User: How does this minibinder sit on its target, a bacterial YHS domain-containing protein?
Target: MKTPVCPTCGCSLVRLGITKEIAVIRKYQGKEYSFCCDGCAVMFEENPEALLEETSSLIVCPSCLAEKPISQTVAIDYQGEKLHFCRCPHCMTVFQEDSEYYIKRLSGEIEFSGIFSEGRGCCT
Starting binder: NNHHNQRIINRIAAIYFEIREALPVDKERAKRLARELLRFVREQRPPIRRMAMRFVRFAARAFREHGFDEEAEEILRELREAAAQ

Predicted starting complex, target first:
């Protein structure tokens, strides 16, 4: 239950409205990475370790889609997995009111054009 | 919608690569292109604004790598000002 974060720009693909069909995929050391565009993939290939070091600890809040260092999140157990939220109480509240929607949005199972189309995000 | 966002994202990345191409031969063109990236920071909403800010930082690093430390500092100062708006 998570969305890719582009290792170059640090943005979640769901937040950008970048679907799996248009995401750019590259393999590095046997692992797949998703990028928001070709340019980000090219930059990654030039210096993958530095960019991964900067982004590998980021996790995406299911409610506001903000990318946060895991140390700046609060976690709950959800269906046997850890879910991490930003520390804004509003994010947890809206999730609990419609958790299935936010999980499906986070995983890309519903149509979503990015946070711009839904107005202001949480923690703005 | 998502085609529009990807078009903007592609343009931001393309400007960065144009800066890299210009830096060894035309510093003034590289500076103009950096200001174009800064315009995206002022004009775009999150998350595209966050990407634009990241790419401005990449551009400043590229200036510094070519020995243009003063220009890199000016770019970063302008970024902080644009981000505060």

Advisor: All structures and binding outcomes here are computed, not measured. Binder helix 1 runs along target L16, I22, C36, C37 and G39. Helix 3 covers target T8, C9 and C11, and both helices meet target M43. Binder R20, R50 and R54 form salt bridges with target E46, E67 and E54, respectively. This design is our first reference.

User: True or false: with F55->W, the binder no longer binds as well as the reference.

Advisor: False; it is predicted to bind far better. This helix 3 position keeps its contacts with target T8, C40 and M43, and the larger ring probably fills that space more fully. Binder R61 also gains a salt bridge to target E54. This becomes the reference.

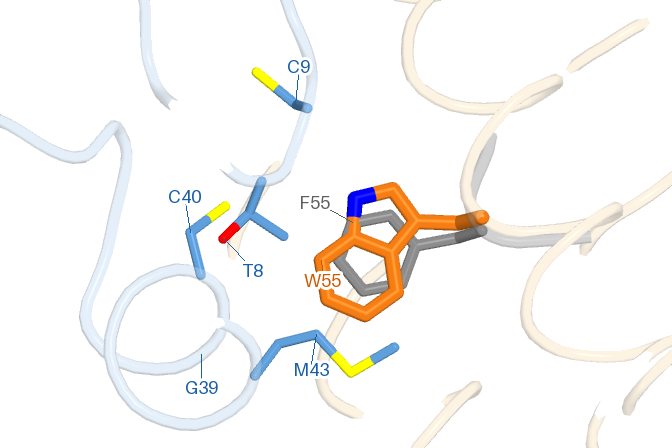
F55->W near target T8, C40 and M43, with the old side chain gray, the new one orange and target residues blue. Only one of the repeated predictions is pictured each time, with dashes for its possible hydrogen bonds; the text goes by what most predictions agree on, which may be fewer bonds.

User: What happens to affinity with I9->V, N10->D and R45->M?

Advisor: Predicted affinity holds steady. In helix 1, the shorter V9 loses target L16, and D10 only grazes target C37, where N10 packed. Loop residue 45 lets go of target F116. These contacts seem dispensable here, and the reference stays.

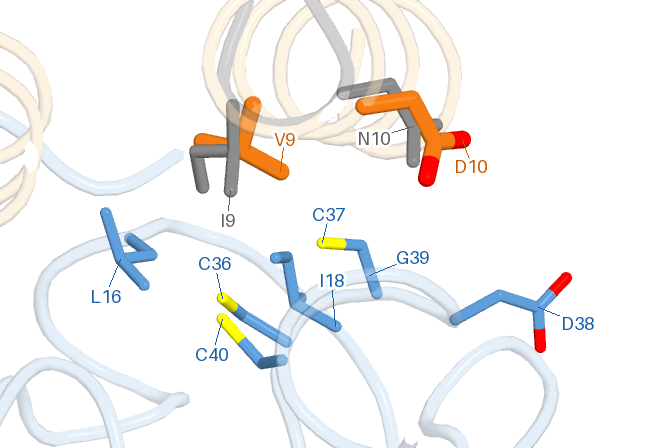
I9->V and N10->D near target L16, C36 and C37.

User: Does Y16->F improve binding, or is it a liability?

Advisor: Neither; it is predicted to be neutral and isn't kept. Either ring packs from helix 1 against target M43, so the hydroxyl appears unnecessary.

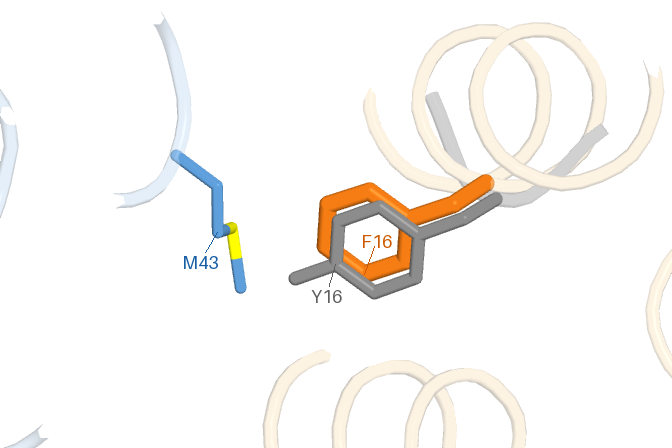
Y16->F beside target M43.

User: Tell me whether A13->V, M51->W and R54->Q improve affinity.

Advisor: No, predicted affinity drops sharply, leaving no reliable pose. In the reference, A13 lies against target G39, M51 touches target C9, and R54 bonds to target T8 and E54. Crowding by valine or tryptophan is plausible, but the mutations can't be separated.

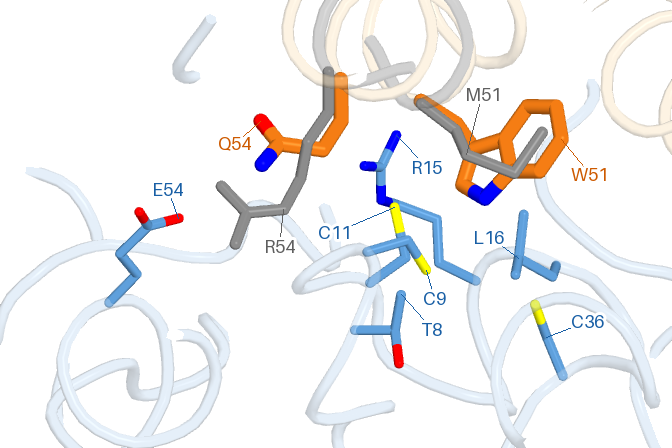
M51->W and R54->Q near target T8, C9 and E54.

User: True or false: I48->V weakens binding.

Advisor: True; predicted binding is far weaker, and the model can't settle on a pose. I48, in helix 3, only brushes target L16, so its contacts don't explain why one methyl group matters so much.

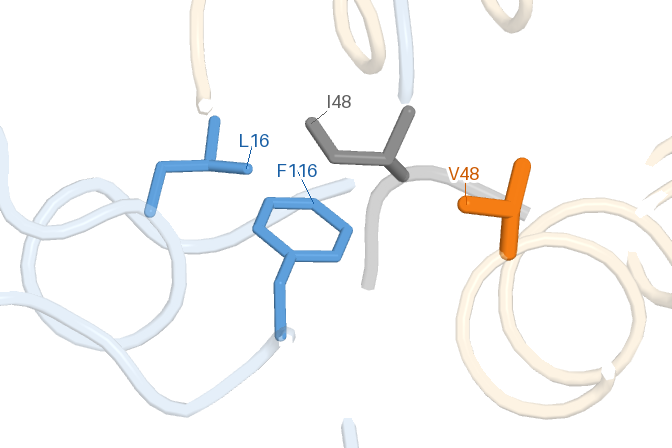
I48->V near target L16 and F116.

User: How does affinity respond to R45->H?

Advisor: It is expected to hold steady. Histidine packs on target F116 as arginine does, suggesting this loop contact needs no full positive charge. The reference is unchanged.

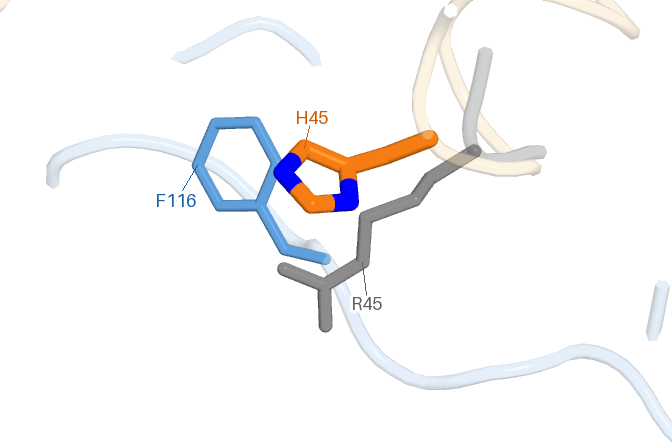
R45->H beside target F116.

User: Are I9->V and P46->D a help or a liability?

Advisor: They improve predicted binding. V9 keeps target C37 but loses target L16 and C36. In the loop, P46 touched target T124, whereas D46 makes a backbone hydrogen bond with target S117. Replacing proline frees a backbone NH, which may help, though neither mutation is tested alone. Both enter the reference.

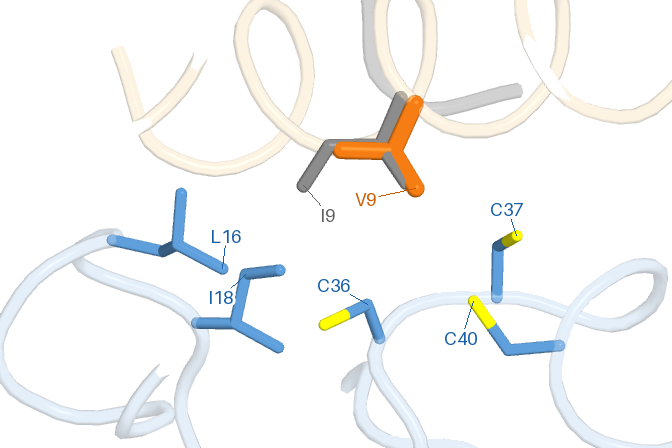
I9->V near target L16, C36 and C37.

User: Do Q6->W and P47->L improve affinity?

Advisor: No, computed affinity plunges, and the pose becomes uncertain. In the reference, Q6 hydrogen bonds from helix 1 to the backbone of target I22 and C36, while P47 in helix 3 rests on target R15, L16 and F116. Either bulkier replacement might disrupt the fit.

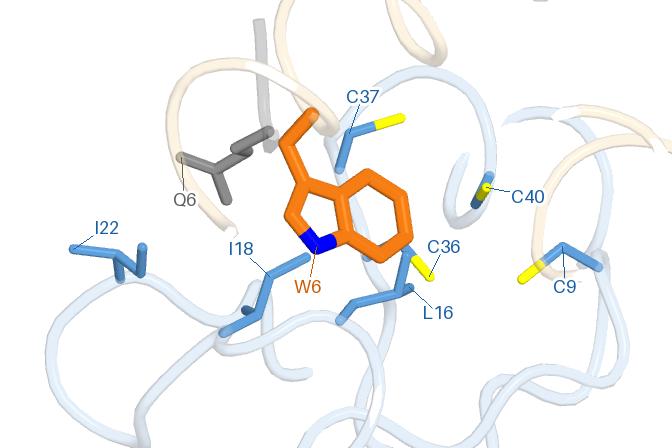
Q6->W, laid onto the earlier pose, near target I22 and C36.

User: True or false: with Y16->F, R45->H and F58->Q, the binder falls behind the reference.

Advisor: True; it is predicted to bind far less well. F16 keeps target M43, but H45 loses arginine's salt bridge to target E118. In helix 3, Q58 keeps target M43 while giving up target T8 and L51. The first two mutations were individually neutral on an earlier reference, so suspicion falls on losing the F58 ring.

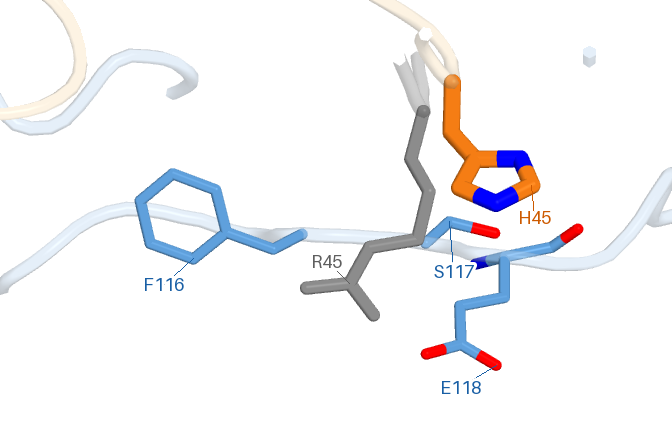
R45->H near target F116, S117 and E118.

User: What do M51->L and W55->M do to affinity?

Advisor: Predicted affinity falls steeply, with no dependable pose. In the reference, M51 touches target C9, C11 and L16, and W55 covers target T8, C40 and M43. Flexible methionine may replace the broad ring poorly, but branched leucine could also be responsible.

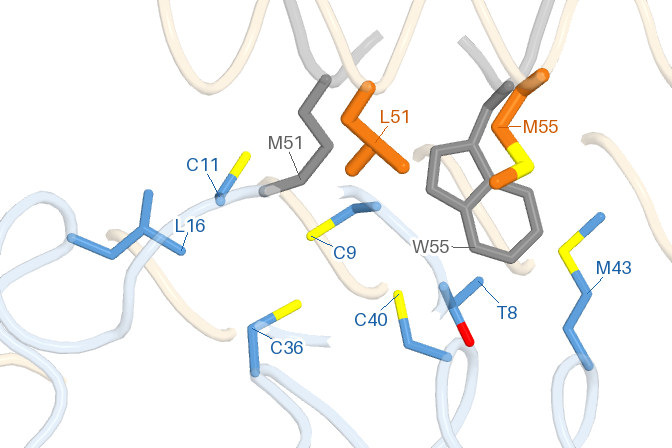
M51->L and W55->M near target C9, C40 and M43.

User: Is I48->D an improvement or a liability?

Advisor: It's a large predicted liability. I48 packs on target F116 in this reference. Aspartate instead forms a salt bridge with target R15 and a hydrogen bond to target S117, but the binder shifts, and helix 1 loses contacts with target G17, I22 and C37. Since valine also fares badly, isoleucine's shape may support the binding geometry.

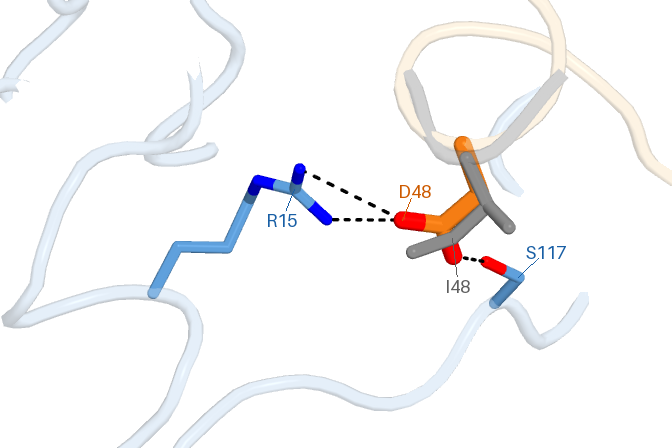
I48->D near target R15 and S117, with the old binder laid onto the new pose.

User: Tell me whether N5->F and R45->K raise affinity.

Advisor: No, predicted affinity drops. In helix 1, F5 packs on target L16 and F116 but cannot make asparagine's hydrogen bond to that leucine's backbone. K45 loses the salt bridge to target E118 and scarcely reaches target F116. Either loss could matter.

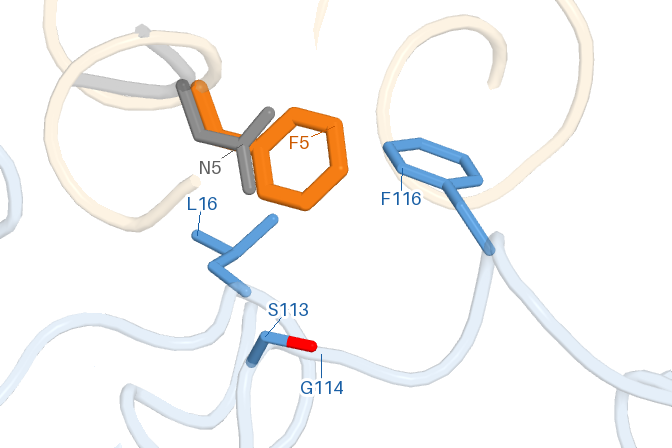
N5->F near target L16 and F116.

User: True or false: A14->S, Y16->F and M51->H weaken binding.

Advisor: False; predicted binding improves. Position 14 in helix 1 has no lasting target contact either way, and F16 stays on target M43. H51 keeps target C9 but releases target C11 and L16. Elsewhere, binder N10 and R50 gain hydrogen bonds to the backbone of target G39 and G10, respectively, and binder D46 pairs with target R15. The binder may seat better, though no single mutation can be credited. All three join the reference.

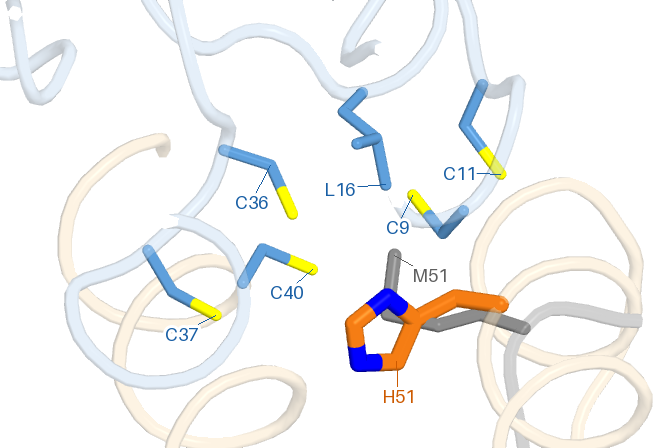
M51->H near target C9, C11 and L16.

User: Where does affinity go with N2->L, P47->F and R54->K?

Advisor: It falls a long way in the prediction. L2, in helix 1, loses target I22, while F47 adds target I115 and F116. K54 keeps the salt bridge to target E54 but loses the backbone bond to target T8 and the packing on target C9. The added ring contacts apparently don't compensate.

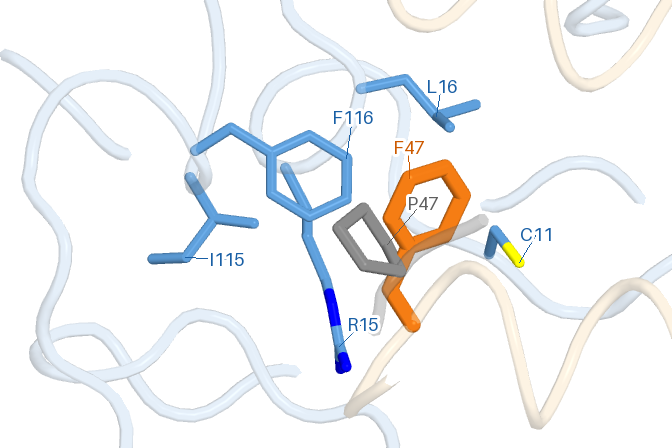
P47->F near target R15, L16, I115 and F116.

User: Does R50->F help or hurt?

Advisor: It hurts predicted binding. The ring packs from helix 3 on target G10, C11, L58 and E67, but loses arginine's salt bridge to target E67 and hydrogen bond to the target G10 backbone. This spot seems to favor polar bonding.

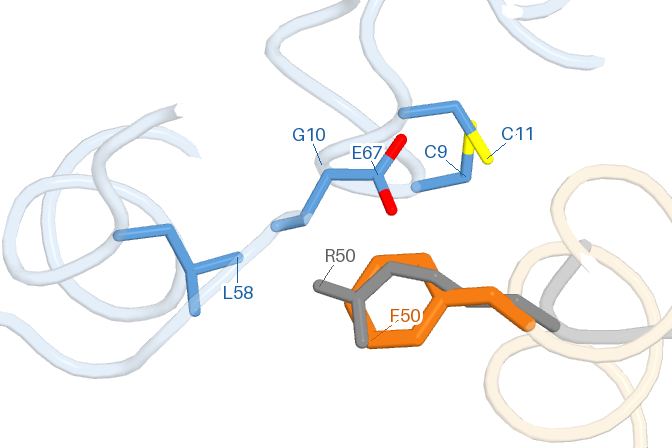
R50->F near target G10, C11, L58 and E67.

User: Does F58->K improve affinity?

Advisor: No, predicted affinity drops heavily. Lysine gains a salt bridge to target E54 and a bond to the target T8 backbone, yet abandons target L51, as glutamine did. Binder R50 also loses contacts. The patch around target M43 and L51 probably needs a hydrophobic cover.

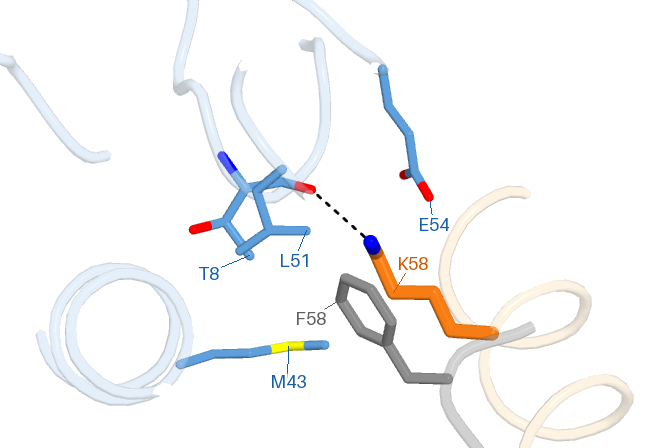
F58->K near target T8, M43, L51 and E54.

User: True or false: with Q6->H and R54->Q, the binder binds less well.

Advisor: False; it is predicted to bind about as well. H6 packs on target I18 and I22 without glutamine's backbone bonds. Q54 retains target T8 and C9 and trades the salt bridge to target E54 for a hydrogen bond, so charge appears optional here. The reference stays.

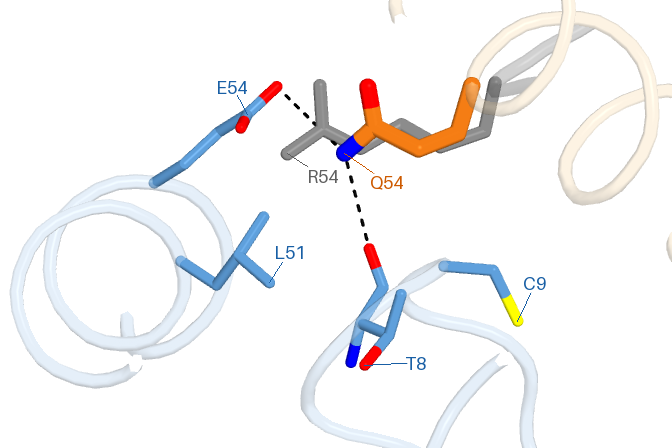
R54->Q near target T8, C9 and E54.

User: What happens to affinity with N5->E, N10->L and P47->R?

Advisor: Predicted affinity falls sharply, and no convincing pose emerges. The mutations remove the asparagines that bond to the backbone of target L16 and G39, and put a positive charge where proline meets target R15. Lost bonds or repulsion could each contribute.

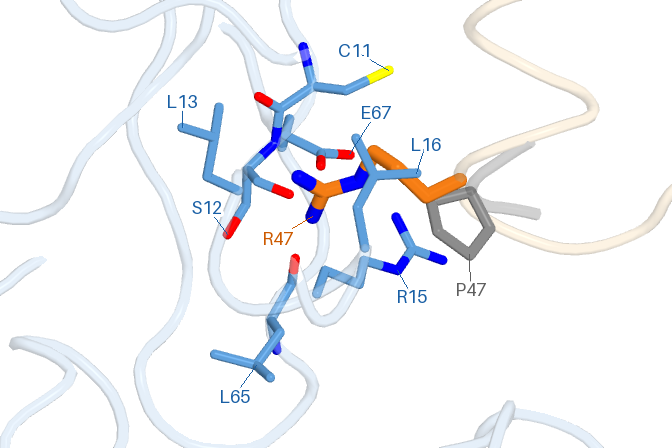
P47->R, laid onto the earlier pose, near target R15 and L16.

User: Which design is best overall, and what does this target want?

Advisor: The best carries I9->V, A14->S, Y16->F, P46->D, M51->H and F55->W. It has a confidently modelled interface and is predicted to bind far better than the start.
Final binder: NNHHNQRIVNRIASIFFEIREALPVDKERAKRLARELLRFVREQRDPIRRHAMRWVRFAARAFREHGFDEEAEEILRELREAAAQ

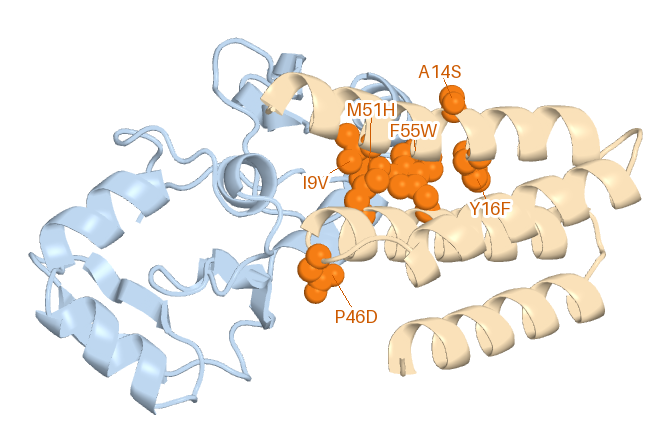
The final complex, with the target pale blue, the binder pale orange and side chains that differ from the start as orange spheres.

The predictions favor aromatic cover around target M43: tryptophan at binder position 55, phenylalanine at 58, and either phenylalanine or tyrosine at 16. They also favor isoleucine at 48 and arginine at 50, facing target E67. Binder position 54 accepts arginine or, alongside H6, glutamine, both reaching the target T8 backbone.

Support for binder V9, D46 and H51 comes only from combined mutations, as does the case for keeping N5 and P47. The predictions argue against shortening or charging binder position 48, putting polar residues at 58, or swapping the arginine at 50 for a ring. Even a new salt bridge doesn't rescue predicted binding when it displaces hydrophobic packing at 48 or 58.